Biochemist: A tryptophan sits among the aromatic side chains of this site on a mammalian peptidylprolyl isomerase, and our binder is a nanobody.

The target sequence is: MGVQVETISPGDGRTFPKRGQTCVVHYTGMLEDGKKFDSSRDRNKPFKFMLGKQEVIRGWEEGVAQMSVGQRAKLTISPDYAYGATGHPGIIPPNATLVFDVELLKLE

The starting nanobody is: QLQLVESGGGLVQAGGSLRLSCTASGSTYYMGWFRQGPGKEREFVAVILSNDGKTYYVDSVKGRFTISRDNAKNTLYLQMNSLKSEDTAVYYCAALEYLVERDFYWGKGTRVTVSS

Co-folded model of the target and the binder:
């Protein structure tokens, strides 16, 4: 299924990330049951990644590209767009569907 | 870029002990050990999480290996006791700063040889 993007709060509707731009986000990552595994808000530090460089999982590459600046969205990401059958031992089980609350703060 | 430097590998007799170290050049969230034995794929050994200090181990090392971390030094340890010949491998330190990152950062590895 890939990634499903559901708006929590709208963005400007016109400024979307392009390949090569740095996306600055806040996020909270959760398992399907709502258990949090990571959050940039808990770290009190926005996360940055360059779109199109495969620095992040595929669900983020495709999901964040659909967001406009200022948007907060729920990204539901199938295992093959996340960590697949391997997961991350101890924290992300095999074949886990992940849910991210992502806010696109700005582009740089 | 996050850099990981392992040390502490060597030759040890079965039943012996060895302690591995890994120093990270920056902050990490998921930090652990993987190993690759001769002719085998790389496999998970142990991990410790920075947020709550919880540890996880592959079943074959439970009760024999202990992972720990010195957050002030950004240093990860693996205390290996009751070593067996099947523990012979190159041991790799692995880390993620953020779980959303696609690829682990890897060290160059440190060789452990367990002789009978």
């Amino acid at each position: 299924m890939g990634v499903q993007v559901e708006t929590i709060s709208p963005g400007d509707g016109r400024t979307f990330p392009k390949r090569g731009q740095t996306c600055v986000v806040h996020y909270t990552g959760m398992l399907e049951d709502g258990k949090k595994f990571d959050s940039s808000r808990d770290r009190n530090k926005p996360f940055k990644f360059m779109l199109g460089k495969q620095e992040v999982i595929r669900g983020w590459e495709e999901g964040v590209a659909q967001m406009s600046v200022g948007q907060r969205a729920k990204l539901t990401i199938s295992p093959d767009y996340a960590y697949g059958a391997t997961g991350h031992p101890g924290i992300i089980p095999p074949n886990a569907t992940l849910v991210f609350d992502v806010e696109l703060l700005k582009l740089e | 870029q996050l850099q990981l430097v392992e040390s502490g590998g060597g030759l040890v007799q079965a039943g012996g002990s060895l302690r591995l170290s890994c120093t990270a050049s920056g902050s990490t969230y998921y930090m652990g050990w993987f190993r690759q034995g001769p002719g085998k794929e790389r496999e998970f050994v142990a991990v410790i999480l920075s947020n709550d200090g919880k540890t996880y181990y592959v079943d074959s090392v439970k009760g024999r290996f202990t992972i720990s971390r010195d957050n002030a030094k950004n240093t990860l340890y693996l205390q290996m006791n009751s070593l067996k010949s099947e523990d012979t491998a190159v041991y790799y330190c692995a880390a993620l700063e953020y779980l959303v990152e696609r690829d682990f950062y890897w060290g160059k590895g440190t060789r452990v040889t367990v002789s009978s």

How do they meet?

Structural biologist: Every structure and binding change here is a computational prediction, not an observation. Numbering runs sequentially along each chain, without an antibody scheme. The binder's loop from L96 to F104 crosses the site, placing V100 against that tryptophan, target W60. Each mutant is compared with the baseline, the best design so far.

Biochemist: Suppose E97Y is introduced into the binder. What happens to its binding?

Structural biologist: It is predicted to weaken greatly. The backbone of E97 hydrogen-bonds to target R43, whereas Y97 finds no lasting partner. Binder Y29 also loses its hydrogen bond to target F37, and binder Y30 leaves target H88, suggesting that the disturbance spreads.

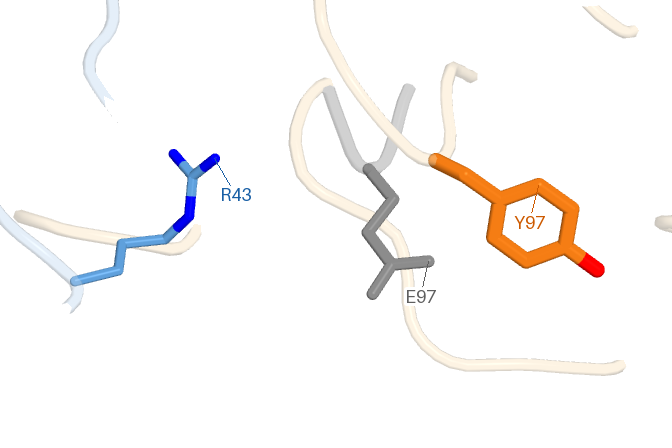
Binder mutation E97Y beside target R43, with the old side chain gray, the new one orange and target residues blue. The close-ups each come from a single predicted structure, whose polar contacts are dashed; a bond that most other predictions lack is treated as absent in the text.

Biochemist: Does E97Q with V100A reduce the binder's hold?

Structural biologist: Yes, the predicted hold is much reduced. In the baseline, V100 nestles against target F47, W60 and F100, which alanine may be too small to match. But this mutant cannot be placed reliably, so its contacts are unknown and neither mutation can be singled out.

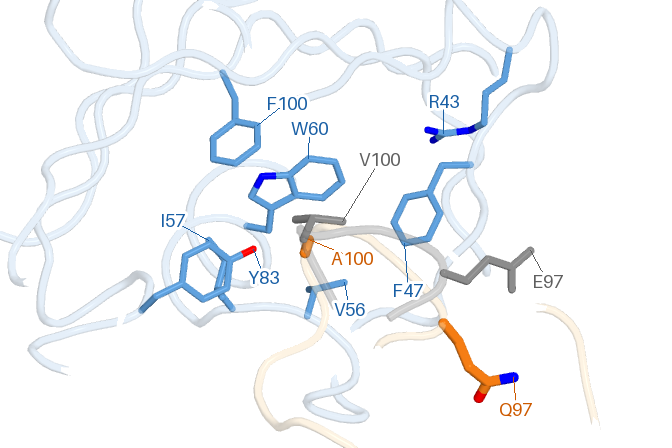
Binder mutations V100A and E97Q, with target residues including R43, F47 and W60.

Biochemist: Rate Y29D with V100I as a modification to the binder.

Structural biologist: Harmful, by prediction. Y29 hydrogen-bonds to the backbone of target F37 and rests on D38 and I91, while D29 makes no stable contact. I100 adds packing against target V56 and I57 but loses the backbone hydrogen bond to Y83. Either mutation could be responsible.

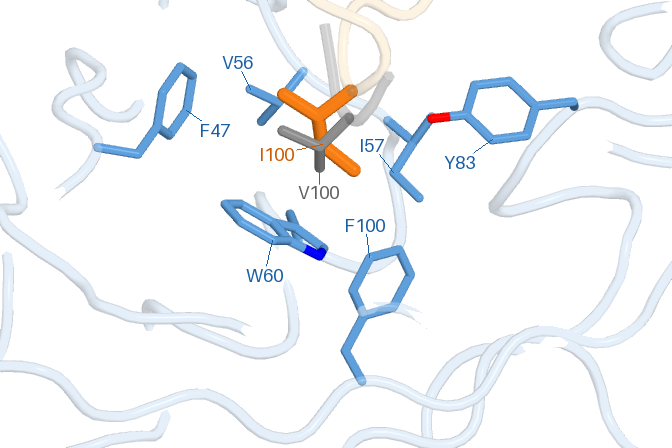
Binder mutation V100I among target F47, V56, I57, W60, Y83 and F100.

Biochemist: Suppose the binder carries Y98S. What happens?

Structural biologist: Binding is expected to weaken. The Y98 ring lies against target Y27, R43 and F47. Serine keeps F47 and hydrogen-bonds to Y27, but no longer reaches R43. Hydrogen bonds from binder Y30 to target P89 and binder E97 to target R43 also go, so the new bond seems insufficient compensation in this baseline.

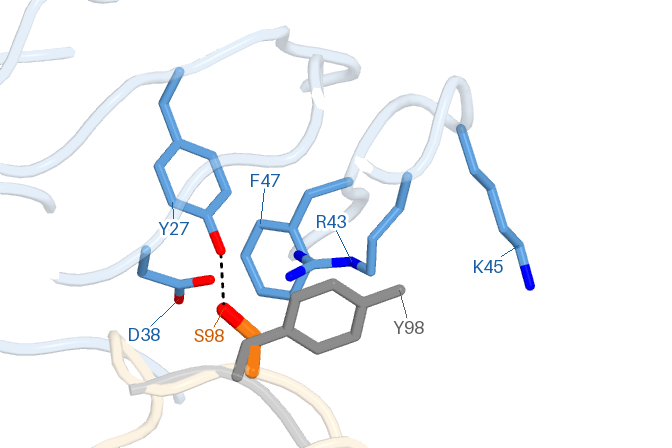
Binder mutation Y98S with target Y27, D38, R43, K45 and F47.

Biochemist: Do Y56L and E101H together loosen the hold?

Structural biologist: Yes, the computed hold falls sharply. L56 touches target G90 just as Y56 does. E101 only grazes the target, whereas H101 settles against its F47 and E55. Binder E97 loses its bond to target R43, but the contacts do not readily explain so large a drop.

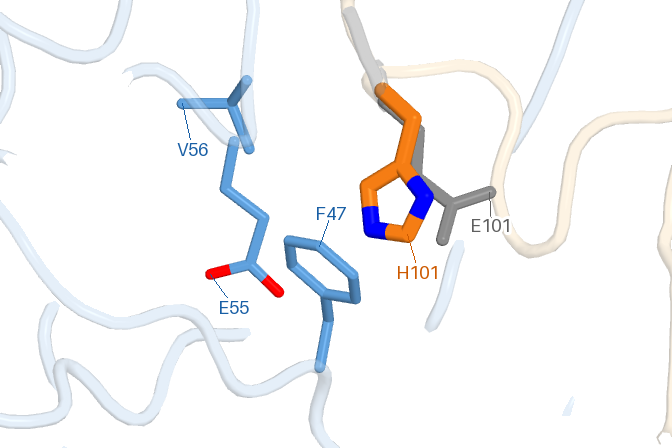
Binder mutation E101H near target F47, E55 and V56.

Biochemist: How do you rate L96F with Y98E?

Structural biologist: Very harmful to predicted binding, with no trustworthy placement of the mutant. In the baseline, L96 leans on target H88, and Y98 on target Y27, R43 and F47. Adding bulk at the first and trading a ring for a charge at the second might spoil the fit, but that is conjecture.

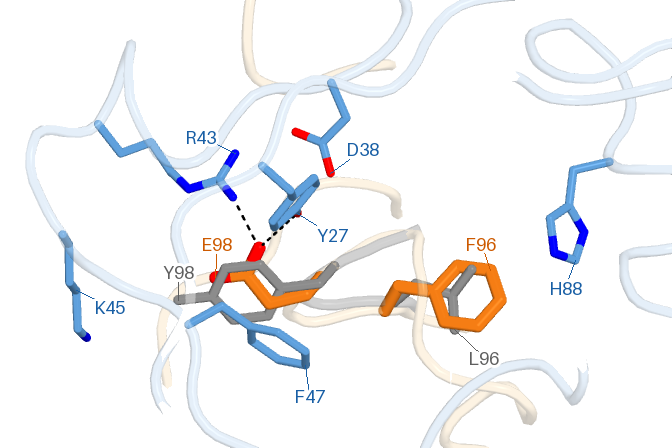
Binder mutations Y98E and L96F, with target residues including Y27, R43, F47 and H88.

Biochemist: Suppose L49I and R102Y go in together. What follows?

Structural biologist: Modelled binding weakens markedly. I49 keeps the contact with target I91. Y102 retains the backbone pairing with target E55 and the packing on V56, but loses arginine's hydrogen bond and packing with Q54. A rigid ring may be a poor substitute for that long, flexible donor.

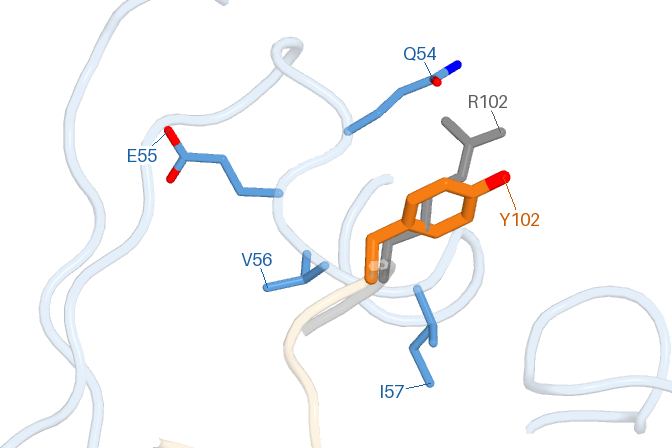
Binder mutation R102Y alongside target Q54, E55, V56 and I57.

Biochemist: Does L49I alone reduce the hold?

Structural biologist: No, the predicted hold becomes firmer, and L49I joins the baseline. Both isomers touch target I91, but isoleucine branches nearer the backbone and may fit that hydrophobic surface better. Binder Y29 also gains contact with target R43. This points to R102Y as the damaging half of the previous pair.

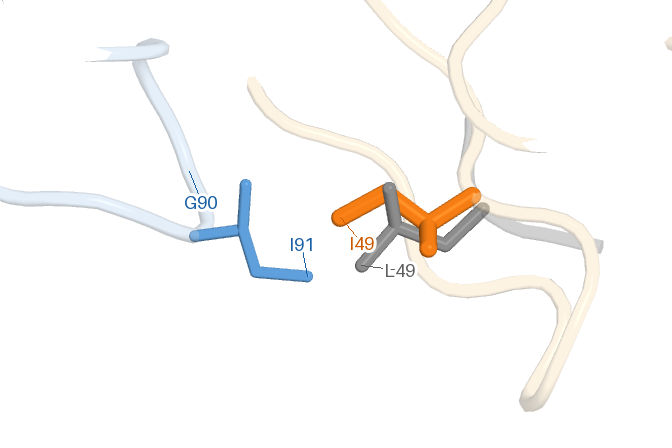
Binder mutation L49I next to target G90 and I91.

Biochemist: Rate Y98S with V100P on that baseline.

Structural biologist: Harmful, according to the predictions. S98 hydrogen-bonds to target R43 and keeps F47, but gives up the ring's broader packing. P100 gains target Y27 while losing V56, F100 and the backbone bond to Y83. Proline has no amide hydrogen to donate, which may matter, though the two mutations' effects are not separated.

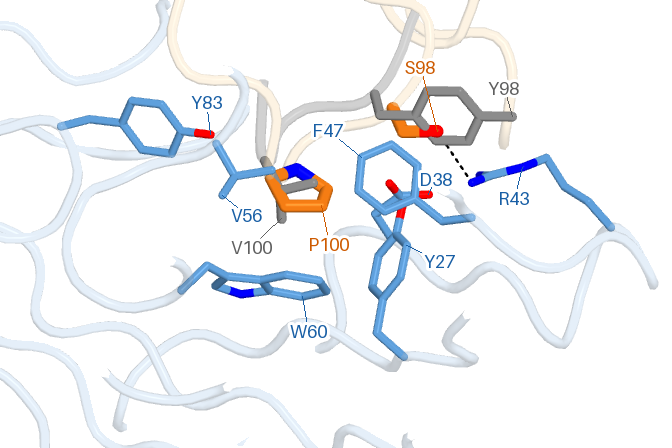
Binder mutations V100P and Y98S, with target residues including Y27, R43, W60 and Y83.

Biochemist: Suppose Y98S comes with F104D instead. What happens?

Structural biologist: Binding is predicted to weaken greatly. S98 hydrogen-bonds to target Y27 and loses R43, while D104 replaces phenylalanine's packing on target H88 with a hydrogen bond. Binder Y30 and E97 lose their hydrogen bonds to the target. The new polar contacts may not repay the cost of shedding water.

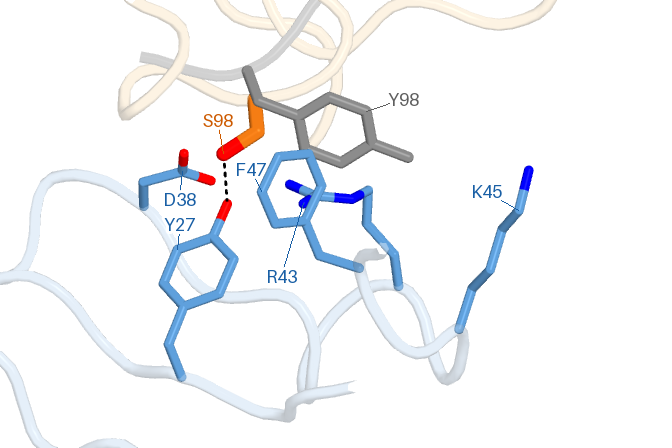
Binder mutation Y98S among target Y27, D38, R43, K45 and F47.

Biochemist: Do E97D and V100T weaken the binder's grip?

Structural biologist: Yes, the modelled grip is far weaker, even though D97 adds a salt bridge to target R43. T100 gains target Y27 but loses V56 and the backbone bond to Y83. Threonine has nearly valine's shape, so its hydroxyl may be unwelcome in this aromatic pocket, although E97D could contribute too.

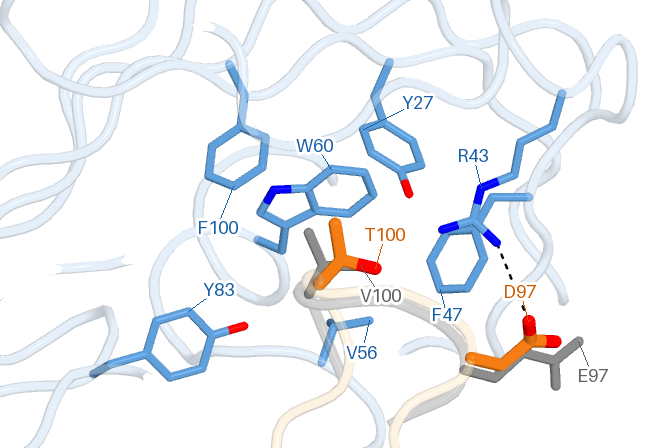
Binder mutations V100T and E97D, with target residues including R43, F47, W60 and Y83.

Biochemist: Rate Y29F together with L99M.

Structural biologist: Beneficial to predicted binding, so both join L49I in the baseline. F29 stays on target D38 but loses R43 and the hydrogen bond to F37. M99 keeps leucine's contacts with target F37, H88 and I91, adds D38, and has its backbone bonded to D38 instead of Y83. Binder V100 also gains target Y27. Flexible methionine may seat the loop better, but the credit belongs to the pair.

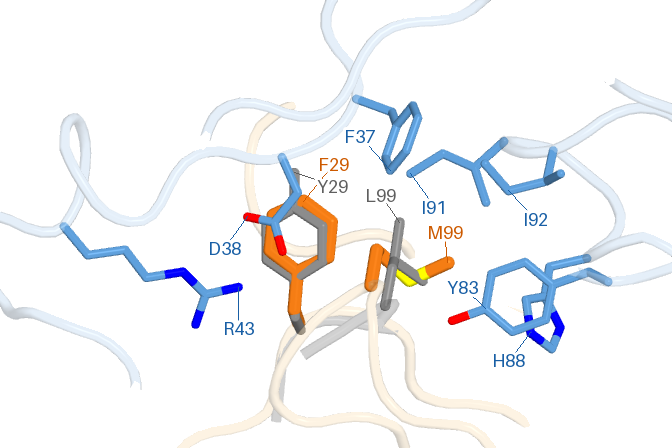
Binder mutations L99M and Y29F, with target residues including F37, D38, H88 and I91.

Biochemist: Suppose E97Q and V100A enter this new baseline. What then?

Structural biologist: Computed binding again drops steeply. Q97 only brushes target R43, without the backbone bond. A100 keeps its backbone pairing with target I57 and its contact with W60, but loses Y27, F47, F100 and the bond to Y83. An underfilled pocket is a plausible part of the loss.

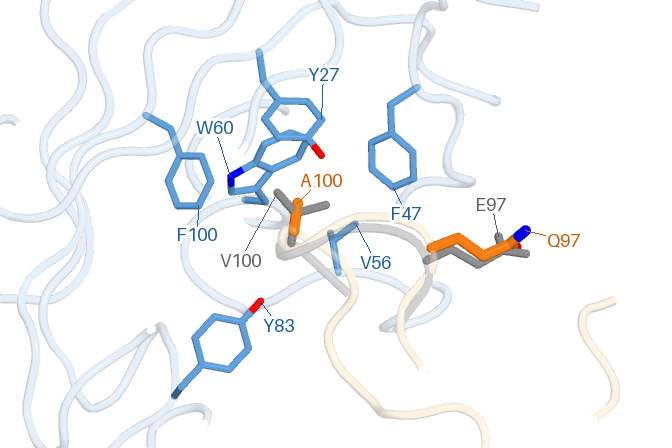
Binder mutations V100A and E97Q, with target residues including Y27, F47, W60 and F100.

Biochemist: Does Y98S alone reduce the hold now?

Structural biologist: No, the predicted hold is about the same, and the baseline keeps Y98. Serine retains target F47 and loses R43, as does the backbone of binder E97. Here the tyrosine already lacks its contact with target Y27, and binder Y30 keeps its bond to target P89, which may be why the mutation costs less than before.

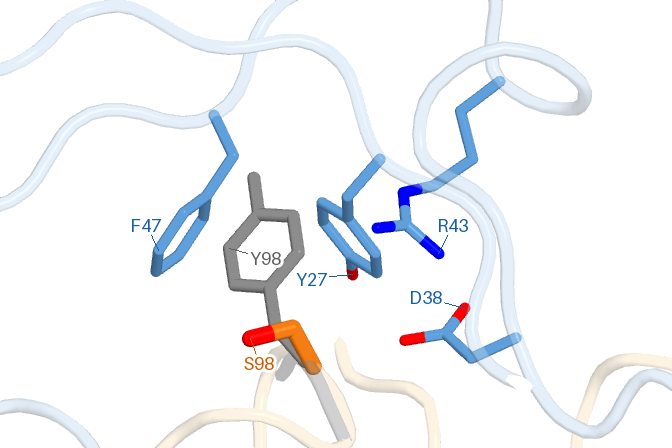
Binder mutation Y98S beside target Y27, D38, R43 and F47.

Biochemist: What is your rating of V100L?

Structural biologist: Very harmful, the predictions say. Leucine keeps valine's aromatic neighbors and adds target V56, yet loses the backbone bond to Y83. Binder F29 leaves target D38, and binder E97 and Y98 leave target R43. Despite some new contacts elsewhere, the longer side chain seems to displace the loop.

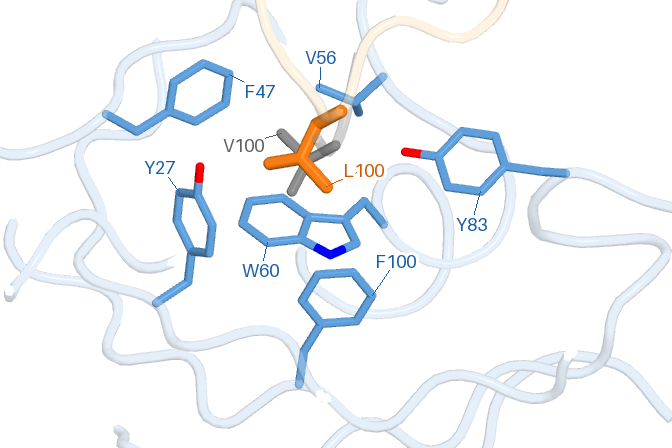
Binder mutation V100L among target Y27, F47, V56, W60, Y83 and F100.

Biochemist: Suppose F104T is introduced. What happens to binding?

Structural biologist: Little change is expected, and the baseline stays. F104 rests against target H88, while threonine scarcely reaches it, so that ring contact seems to contribute little.

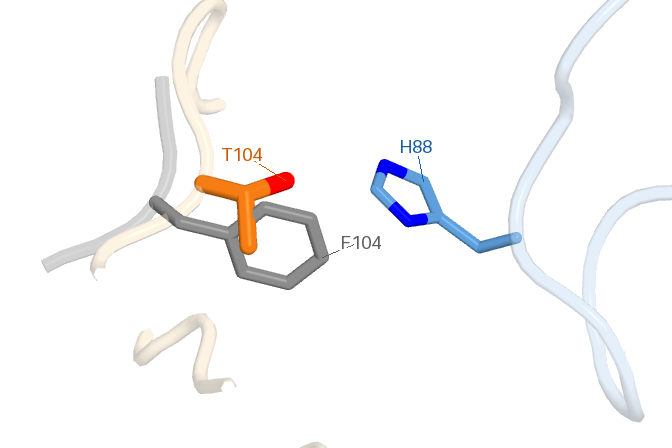
Binder mutation F104T next to target H88.

Biochemist: Do N51D and E101M reduce the hold?

Structural biologist: Yes, the predicted hold is greatly reduced. N51 just skims target F37, whereas D51 puts a negative charge near target D38, which probably repels it. M101 keeps the backbone bond that E101 makes to target Y83, while binder E97 loses target R43. Removing the glutamate could also matter, since the mutant containing E101H fares badly too.

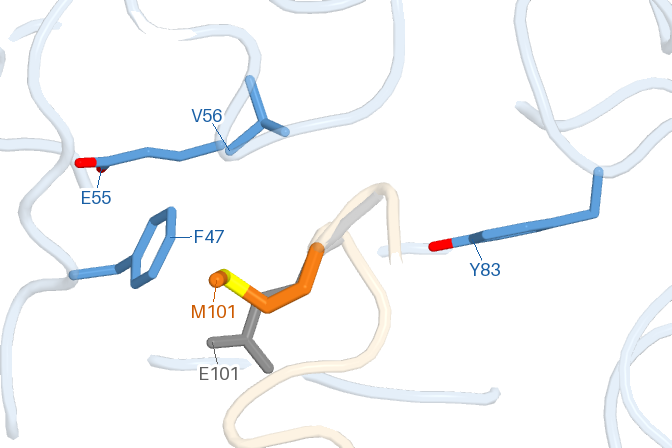
Binder mutation E101M near target F47, E55, V56 and Y83.

Biochemist: Which design is best overall?

Structural biologist: The one carrying Y29F, L49I and L99M. It is predicted to bind far better than the start, and its interface is modelled with confidence.

Its sequence is: QLQLVESGGGLVQAGGSLRLSCTASGSTFYMGWFRQGPGKEREFVAVIISNDGKTYYVDSVKGRFTISRDNAKNTLYLQMNSLKSEDTAVYYCAALEYMVERDFYWGKGTRVTVSS

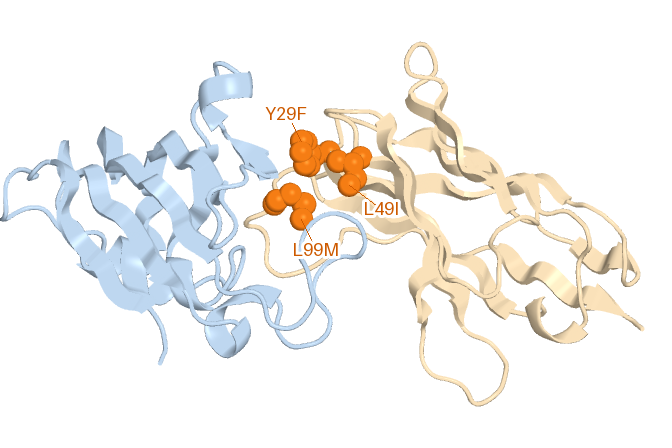
The whole final complex, with the target pale blue, the binder pale orange and side chains that differ from the start as orange spheres.

Biochemist: What does this target want from a binder?

Structural biologist: The predictions favor a compact hydrophobic side chain, valine, at binder position 100, surrounded by target Y27, F47, W60 and F100, with its backbone bonded to target I57 and Y83. Beside it they favor binder M99 against target F37, D38, H88 and I91, in combination with binder F29. They also prefer a branched isoleucine at binder position 49, on target I91, and arginine at 102, reaching target Q54. Binder Y30, F44 and Y56 lay aromatic rings along the target's loop from H88 to I91, though their individual worth is untested.

They disfavor leucine at binder position 100 and tyrosine at 97. More tentatively, because the evidence comes from paired mutations, they argue against other replacements of binder V100, E97 or E101, and against an acid near target D38. Binder position 104 tolerates threonine, while 98 tolerates serine only in some settings. An added hydrogen bond or salt bridge is no guarantee of better predicted binding, which seems to depend more on how the whole loop sits.